Editing an antibody Fv against a bacterial cytochrome c

The target was a bacterial cytochrome c, possibly a single domain of it: MDQYEMTEEISFERDIAPLFKLYRAGMLWRFDMTKYEDVKEHARPILARIRNGNMPPPPYPSLTEEEVARFTGWIQQGFPP

The starting Fv had these heavy and light chains: VH: QVQLQQSGPELEKPGASVKISCKASGYELPIHFMNWVKQSHGKSLEWIGLINVEVGLASYNQKFRGKATLTVDKSSSTAYMDLLSLTSEDSAVYFCARWVFWDLDKMYWGSGTPVTVSS VL: DIELTQSPAIMSASPGEKVTMTCSASSSRRSVHWYQQKSGTSPKRWIYDTSNLVSGVPGRFSGSGSGNSYSLTISSVEAEDDATYYCQQNNNSQYTFGSGTKVEIK

This is the structural model for those sequences.
Amino acid sequence: MDQYEMTEEISFERDIAPLFKLYRAGMLWRFDMTKYEDVKEHARPILARIRNGNMPPPPYPSLTEEEVARFTGWIQQGFPP
Amino acid sequence: QVQLQQSGPELEKPGASVKISCKASGYELPIHFMNWVKQSHGKSLEWIGLINVEVGLASYNQKFRGKATLTVDKSSSTAYMDLLSLTSEDSAVYFCARWVFWDLDKMYWGSGTPVTVSS
Amino acid sequence: DIELTQSPAIMSASPGEKVTMTCSASSSRRSVHWYQQKSGTSPKRWIYDTSNLVSGVPGRFSGSGSGNSYSLTISSVEAEDDATYYCQQNNNSQYTFGSGTKVEIK
């Protein structure tokens, strides 16, 4: 069970975009990891890379279990802004 | 096509320092991460660290802290590694490599820079 | 140190033989990547995320595994497969390479 409550709305701006701010520059050649439409469009590839340990690369710290659950919950809620 | 051109072989005495270069050319996208890898003769690959070109921040394998220093010159698309206080255990081939982190099937390696430390 | 242990360290095979090598991870995990390095050259990524062949890698190569145990298989070796194969894991903001399996083709 995800640790994030399913009934509380997860905001992209408040809760998701901060997770990726440090990686933004490294990804701009593909998309903007702090822009709502770009992250929504690529949400499944992002999650796959997190789950397989490919993202984030060093030196950035791995997402915590709560942070991964937060991202998964955001997808499950239909990508609230 | 991305090419990583490394500086030539180095022959040094114990206690010296060496600076190895790795120049990127070909593809227009900036180099965001440059990795460095050590391979001693007949042995496995060891990750030394990487440098984020955009921020200028390096991250190191703990084993190489104090031994290796990574820097970058964005204007010349060149990454550098300094090896300090050389010993015979530093004799190896050193590779630079661009892990294209989002495109998991793409990776670019330099040809390697041999470093020999005479006893 | 956290390690990826590969076995065998060295193996010989004749053209047409099936070979399998293994990579044992010290902690249970997500996936590994595989690299091929021919003598005197730079390593190349060969398989990513356990089982996906890099573009241009011959179909006789395959990868499998999960948790602590991963393998690379060549269904019918050819002379150009003479190389050393390394597995790699990226955990806790560090990249770790395995000890290598050297494949010698007669």

Residues are numbered sequentially along each chain. All structures and outcomes here were computed predictions, not laboratory measurements.

The starting design set its CDR-H3 against target M27, W29, R30 and F31 and the helix bearing P45, I46 and R49. Light-chain loops hydrogen-bonded to target N52, G53 and N54, and both chains met the target's proline run, P57 to P59. Each mutant was built on and compared with the reference, the best design up to that point.

Mutant 1. Heavy-chain F33R replaced a CDR-H1 ring that rested on target P57. Predicted affinity decreased sharply. The mutant could not be placed on the target with confidence. A long, charged side chain probably fitted poorly beside the nonpolar prolines.

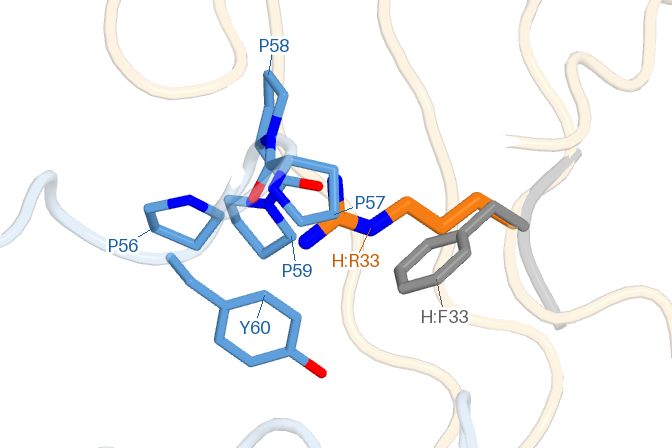
Heavy-chain F33R overlaid on the reference pose near target P56 to Y60, with the old side chain gray, the new one orange and target residues blue. Here and below, any dashes link polar atoms that lie close in one sampled model; the description keeps to bonds found in a majority of the models.

Mutant 2. Heavy-chain W102L changed the CDR-H3 tryptophan that lay against target M27, R30, F31, P45, I46 and R49 and hydrogen-bonded through its backbone to R49. Predicted binding was much weaker, and no reliable pose emerged. Leucine is hydrophobic too, but likely lacked the broad, flat face needed to fill this pocket.

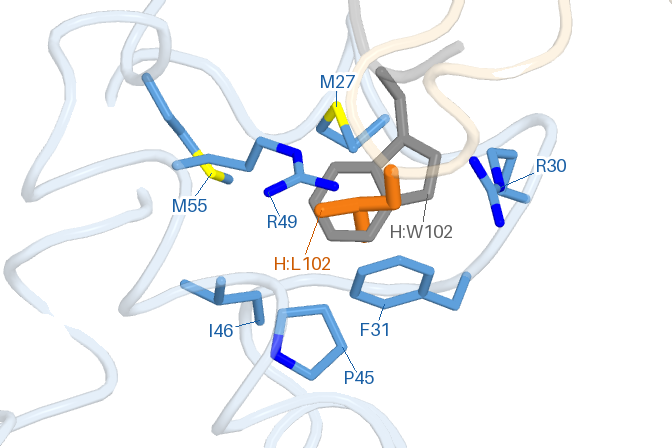
Heavy-chain W102L among target M27, R30, F31, P45, I46, R49 and M55.

Mutant 3. Light-chain S31R removed a CDR-L1 serine that hydrogen-bonded to the backbone of target N52. Predicted affinity decreased, and the binding geometry became uncertain. Arginine may have been too long for a spot where a small hydroxyl reached the target's main chain.

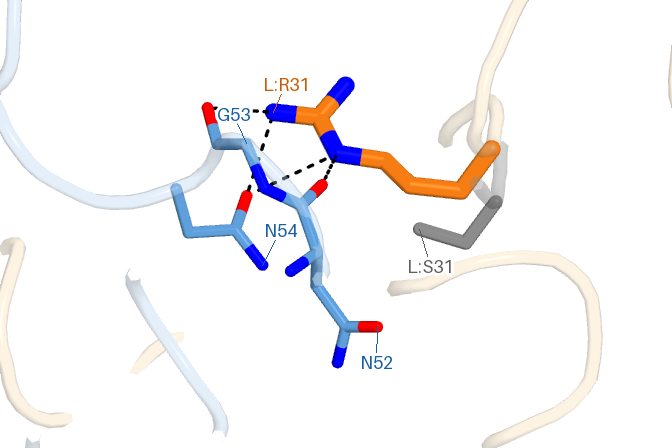
Light-chain S31R beside target N52, G53 and N54.

Mutant 4. Light-chain N90L/Y95T altered CDR-L3, where the asparagine hydrogen-bonded to the backbone of target G53 and the tyrosine leaned on target P58. Predicted binding was essentially unchanged. The leucine now packed against P58, which the threonine only grazed, and light-chain N92 and S93 gained hydrogen bonds to target S62 and Y60, respectively. These gains may have offset the losses.

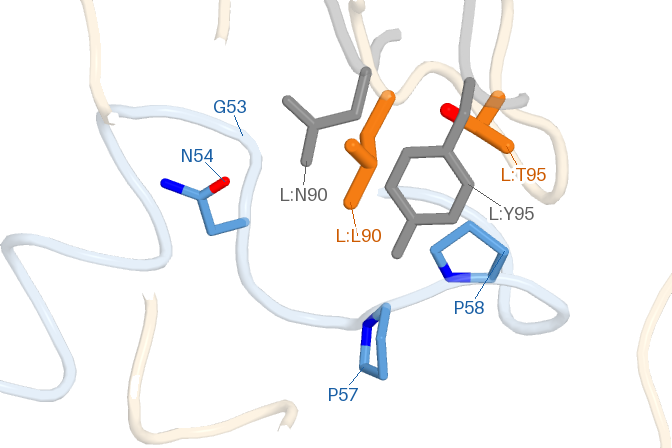
Light-chain N90L/Y95T with target G53, N54, P57 and P58.

Mutant 5. Heavy-chain N52R/light-chain R30K changed a CDR-H2 asparagine that brushed target Y60 and a CDR-L1 arginine lying along target R51, N52 and G53. Predicted affinity held level. The new arginine hydrogen-bonded to Y60, while the lysine kept R51 and N52 but lost G53. The effects may have been small or may have cancelled.

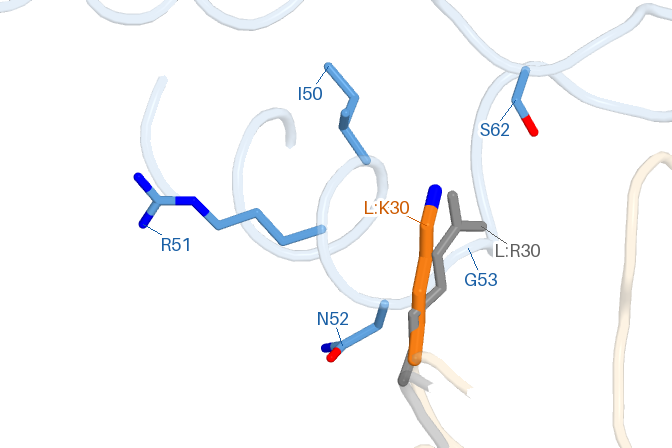
Light-chain R30K near target I50 to G53 and S62.

Mutant 6. Light-chain R30Q put a neutral side chain in place of the same arginine on target R51, N52 and G53. There was no clear change in predicted binding. Glutamine still lay against R51 and N52, suggesting that this contact did not need a positive charge.

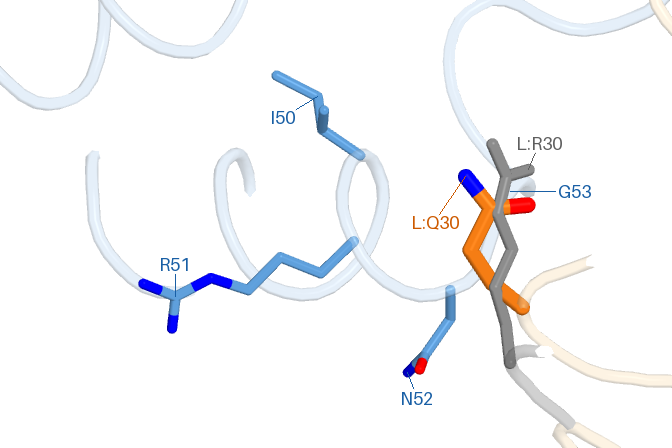
Light-chain R30Q alongside target I50, R51, N52 and G53.

Mutant 7. Heavy-chain F33S exchanged the ring on target P57 for a small polar group. Predicted affinity stayed about the same. Serine only skimmed target P58, while heavy-chain L50 picked up target P59 and light-chain R30 traded its contact with target G53 for a hydrogen bond to the backbone of target I50. The ring thus seemed dispensable, and mutant 1 more likely suffered from arginine's length or charge.

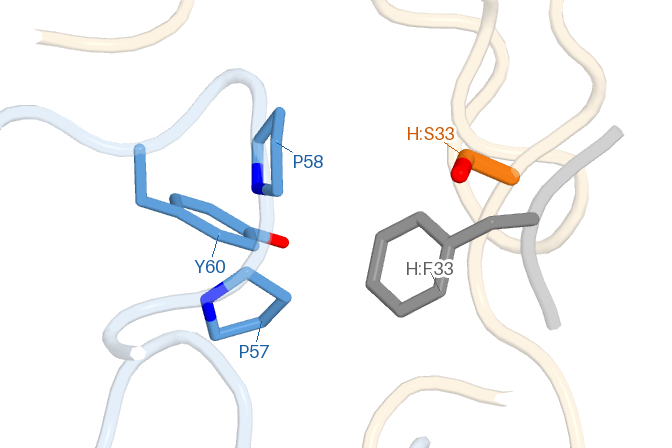
Heavy-chain F33S near target P57, P58 and Y60.

Mutant 8. Heavy-chain V100F/W102Y edited the CDR-H3 valine on target W29 and the tryptophan in the pocket around target M27 and F31. Predicted affinity increased, and this became the reference. Phenylalanine stayed on W29. Tyrosine kept the backbone hydrogen bond to target R49 and most of the packing, and also reached target H42 and M55. Heavy-chain D103 and L104 gained packing on target R30 and R49, respectively. Better coverage of W29 or a better-fitting pocket ring could have helped, but neither edit was tested alone.

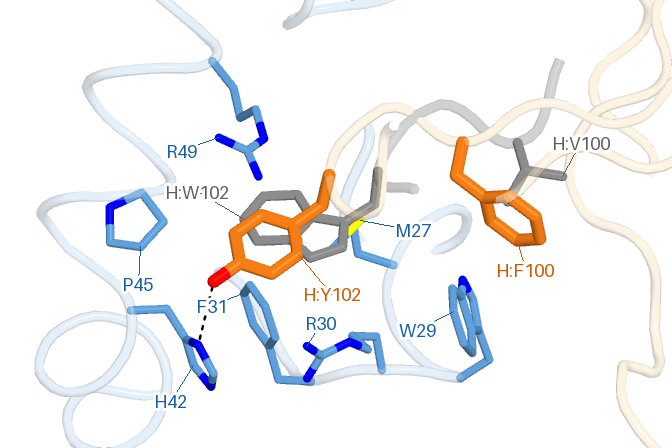
Heavy-chain V100F/W102Y with target M27, W29, R30, F31, H42, P45 and R49.

Mutant 9. Light-chain S93R lengthened a CDR-L3 residue that made only glancing contact with target P58, P59 and Y60. Predicted binding was stronger, so the edit joined the reference. The arginine merely brushed P58, although neighboring light-chain N92 gained a hydrogen bond to target S62. The loop may have settled differently; the arginine's own contacts did not explain the gain.

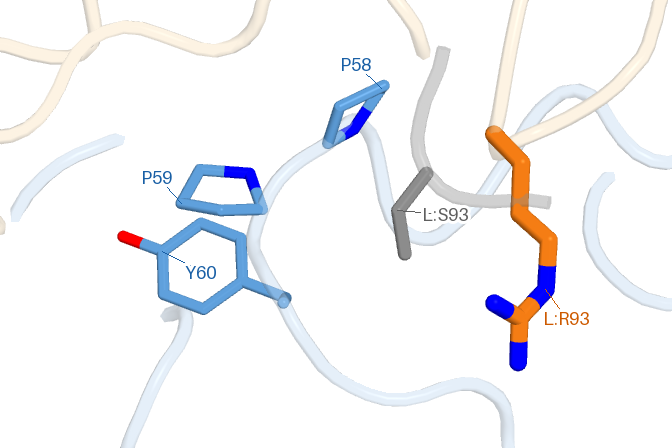
Light-chain S93R beside target P58, P59 and Y60.

Mutant 10. Heavy-chain L50T/light-chain R93K changed a CDR-H2 leucine packed against target P58 and the arginine at that proline's edge. Predicted affinity hardly moved. Both new side chains touched P58 only lightly. The leucine's packing seemed to matter little, and lysine may have stood in for arginine.

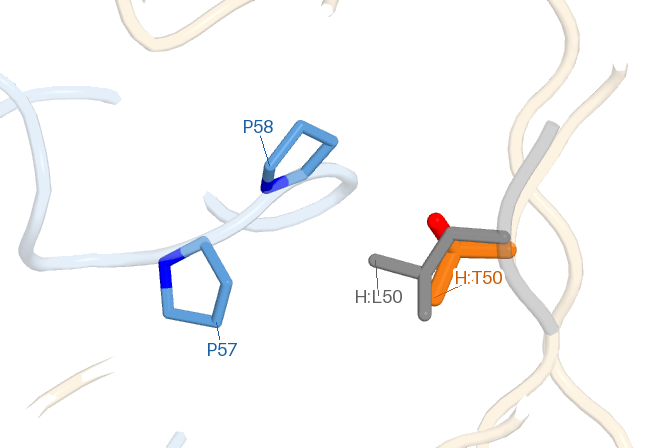
Heavy-chain L50T next to target P57 and P58.

Mutant 11. Heavy-chain L50Y/light-chain D49Y replaced the leucine on target P58 and a CDR-L2 aspartate that hydrogen-bonded to target N52 and N54. Predicted binding was far weaker, with no dependable pose. Losing the carboxylate's hydrogen bonds was a plausible cause, but either bulky ring could also have crowded the interface.

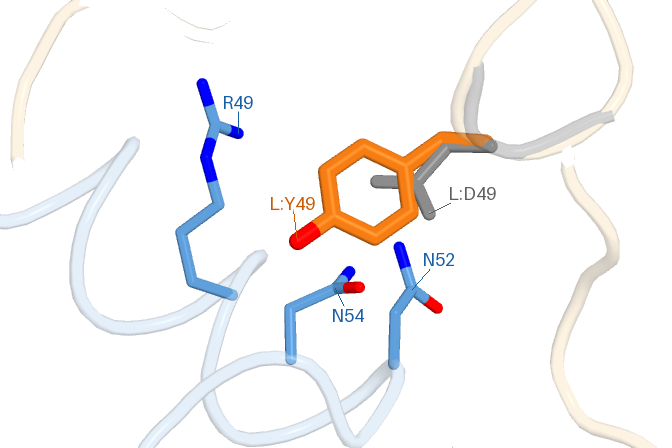
Light-chain D49Y overlaid on the reference pose near target R49, N52 and N54.

Mutant 12. Heavy-chain W99F shrank a CDR-H3 residue that had no consistent contact with the target. Predicted affinity increased, and the edit was carried forward. Phenylalanine made no steady contact either, but heavy-chain F101 gained target Y23 and G26, and heavy-chain L50 moved from target P58 to P59. Heavy-chain F33 lost target P57, and heavy-chain L104 lost target R49. The smaller ring probably acted indirectly, by letting the loop reseat.

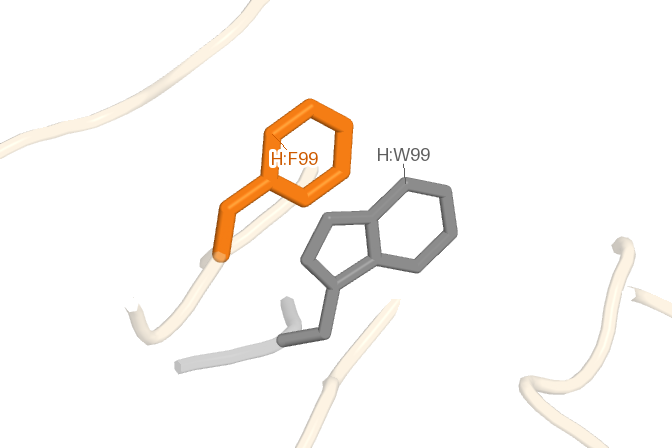
Heavy-chain W99F, with no target residue close enough to be drawn.

Mutant 13. Heavy-chain F100L/Y102K removed the ring on target W29 and the ring lying against target M27, R30, F31, P45, R49 and M55. A large decrease in predicted affinity followed, and the pose was unresolved. Lysine likely suited a greasy pocket flanked by arginines poorly, though the leucine's share could not be separated.

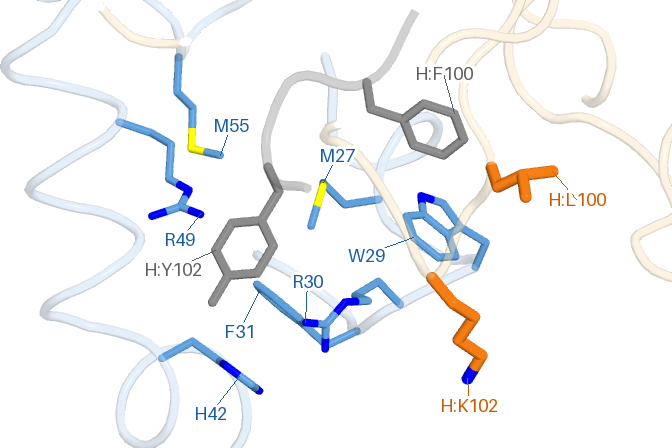
Heavy-chain F100L/Y102K overlaid on the reference pose near target M27, W29, R30, F31, H42, R49 and M55.

Mutant 14. Heavy-chain Y102I swapped that same pocket tyrosine for a branched aliphatic residue. Predicted binding weakened greatly. Isoleucine kept target F31, M55 and the backbone hydrogen bond to R49, but lost packing on M27, R30, P45 and R49. New contacts elsewhere, including a salt bridge from heavy-chain E54 to target R24, did not compensate. As with leucine, hydrophobicity without a ring seemed insufficient.

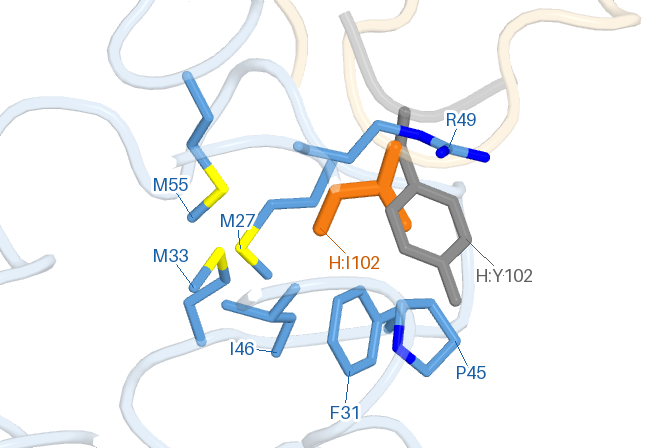
Heavy-chain Y102I among target M27, F31, M33, P45, I46, R49 and M55.

Mutant 15. Light-chain Q94E added a negative charge to a CDR-L3 position that grazed target P58. Predicted binding remained comparable. Glutamate made the same faint contact and was probably too peripheral to matter.

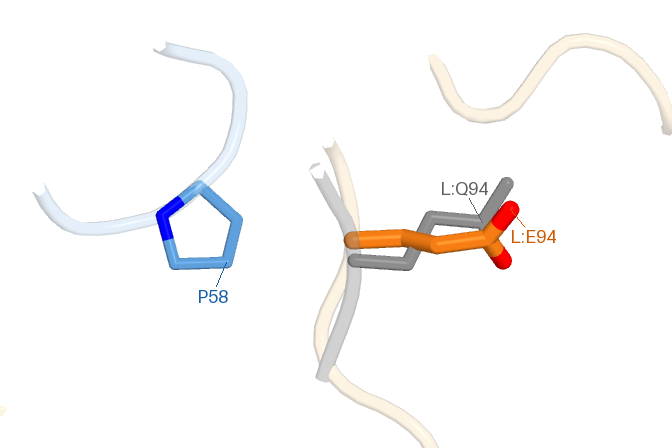
Light-chain Q94E near target P58.

The best design was mutant 12, carrying heavy-chain W99F/V100F/W102Y and light-chain S93R. It had a confidently modelled interface and much stronger predicted binding than the start.

Its sequences were: VH: QVQLQQSGPELEKPGASVKISCKASGYELPIHFMNWVKQSHGKSLEWIGLINVEVGLASYNQKFRGKATLTVDKSSSTAYMDLLSLTSEDSAVYFCARFFFYDLDKMYWGSGTPVTVSS VL: DIELTQSPAIMSASPGEKVTMTCSASSSRRSVHWYQQKSGTSPKRWIYDTSNLVSGVPGRFSGSGSGNSYSLTISSVEAEDDATYYCQQNNNRQYTFGSGTKVEIK

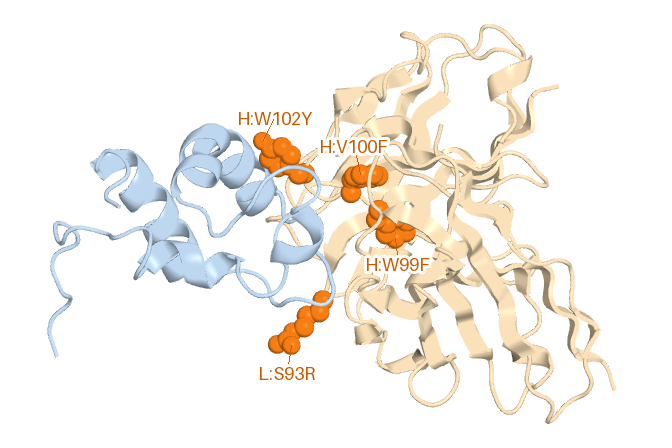
The final complex, with the target pale blue, the binder pale orange and side chains that differ from the start as orange spheres.

Against this target, the predictions favored an aromatic CDR-H3. Heavy-chain position 102 needed tyrosine or tryptophan in the pocket formed by target M27, R30, F31, P45 and R49. In the best design, heavy-chain F100 covered target W29, heavy-chain F101 spanned target Y23, G26, M27, M55 and P57, and heavy-chain D103 formed a salt bridge with target R30. Phenylalanine was preferred to tryptophan at heavy-chain 99, away from direct contact.

Target N52 to N54 was met by compact hydrogen-bonding groups at light-chain S31, H33 and D49. The proline run accepted more varied partners, with arginine favored over serine at light-chain 93, where it finally lay on target P59 and P61. The predictions argued against nonaromatic residues at heavy-chain 102, arginine at heavy-chain 33 or light-chain 31, and paired tyrosines at heavy-chain 50 and light-chain 49.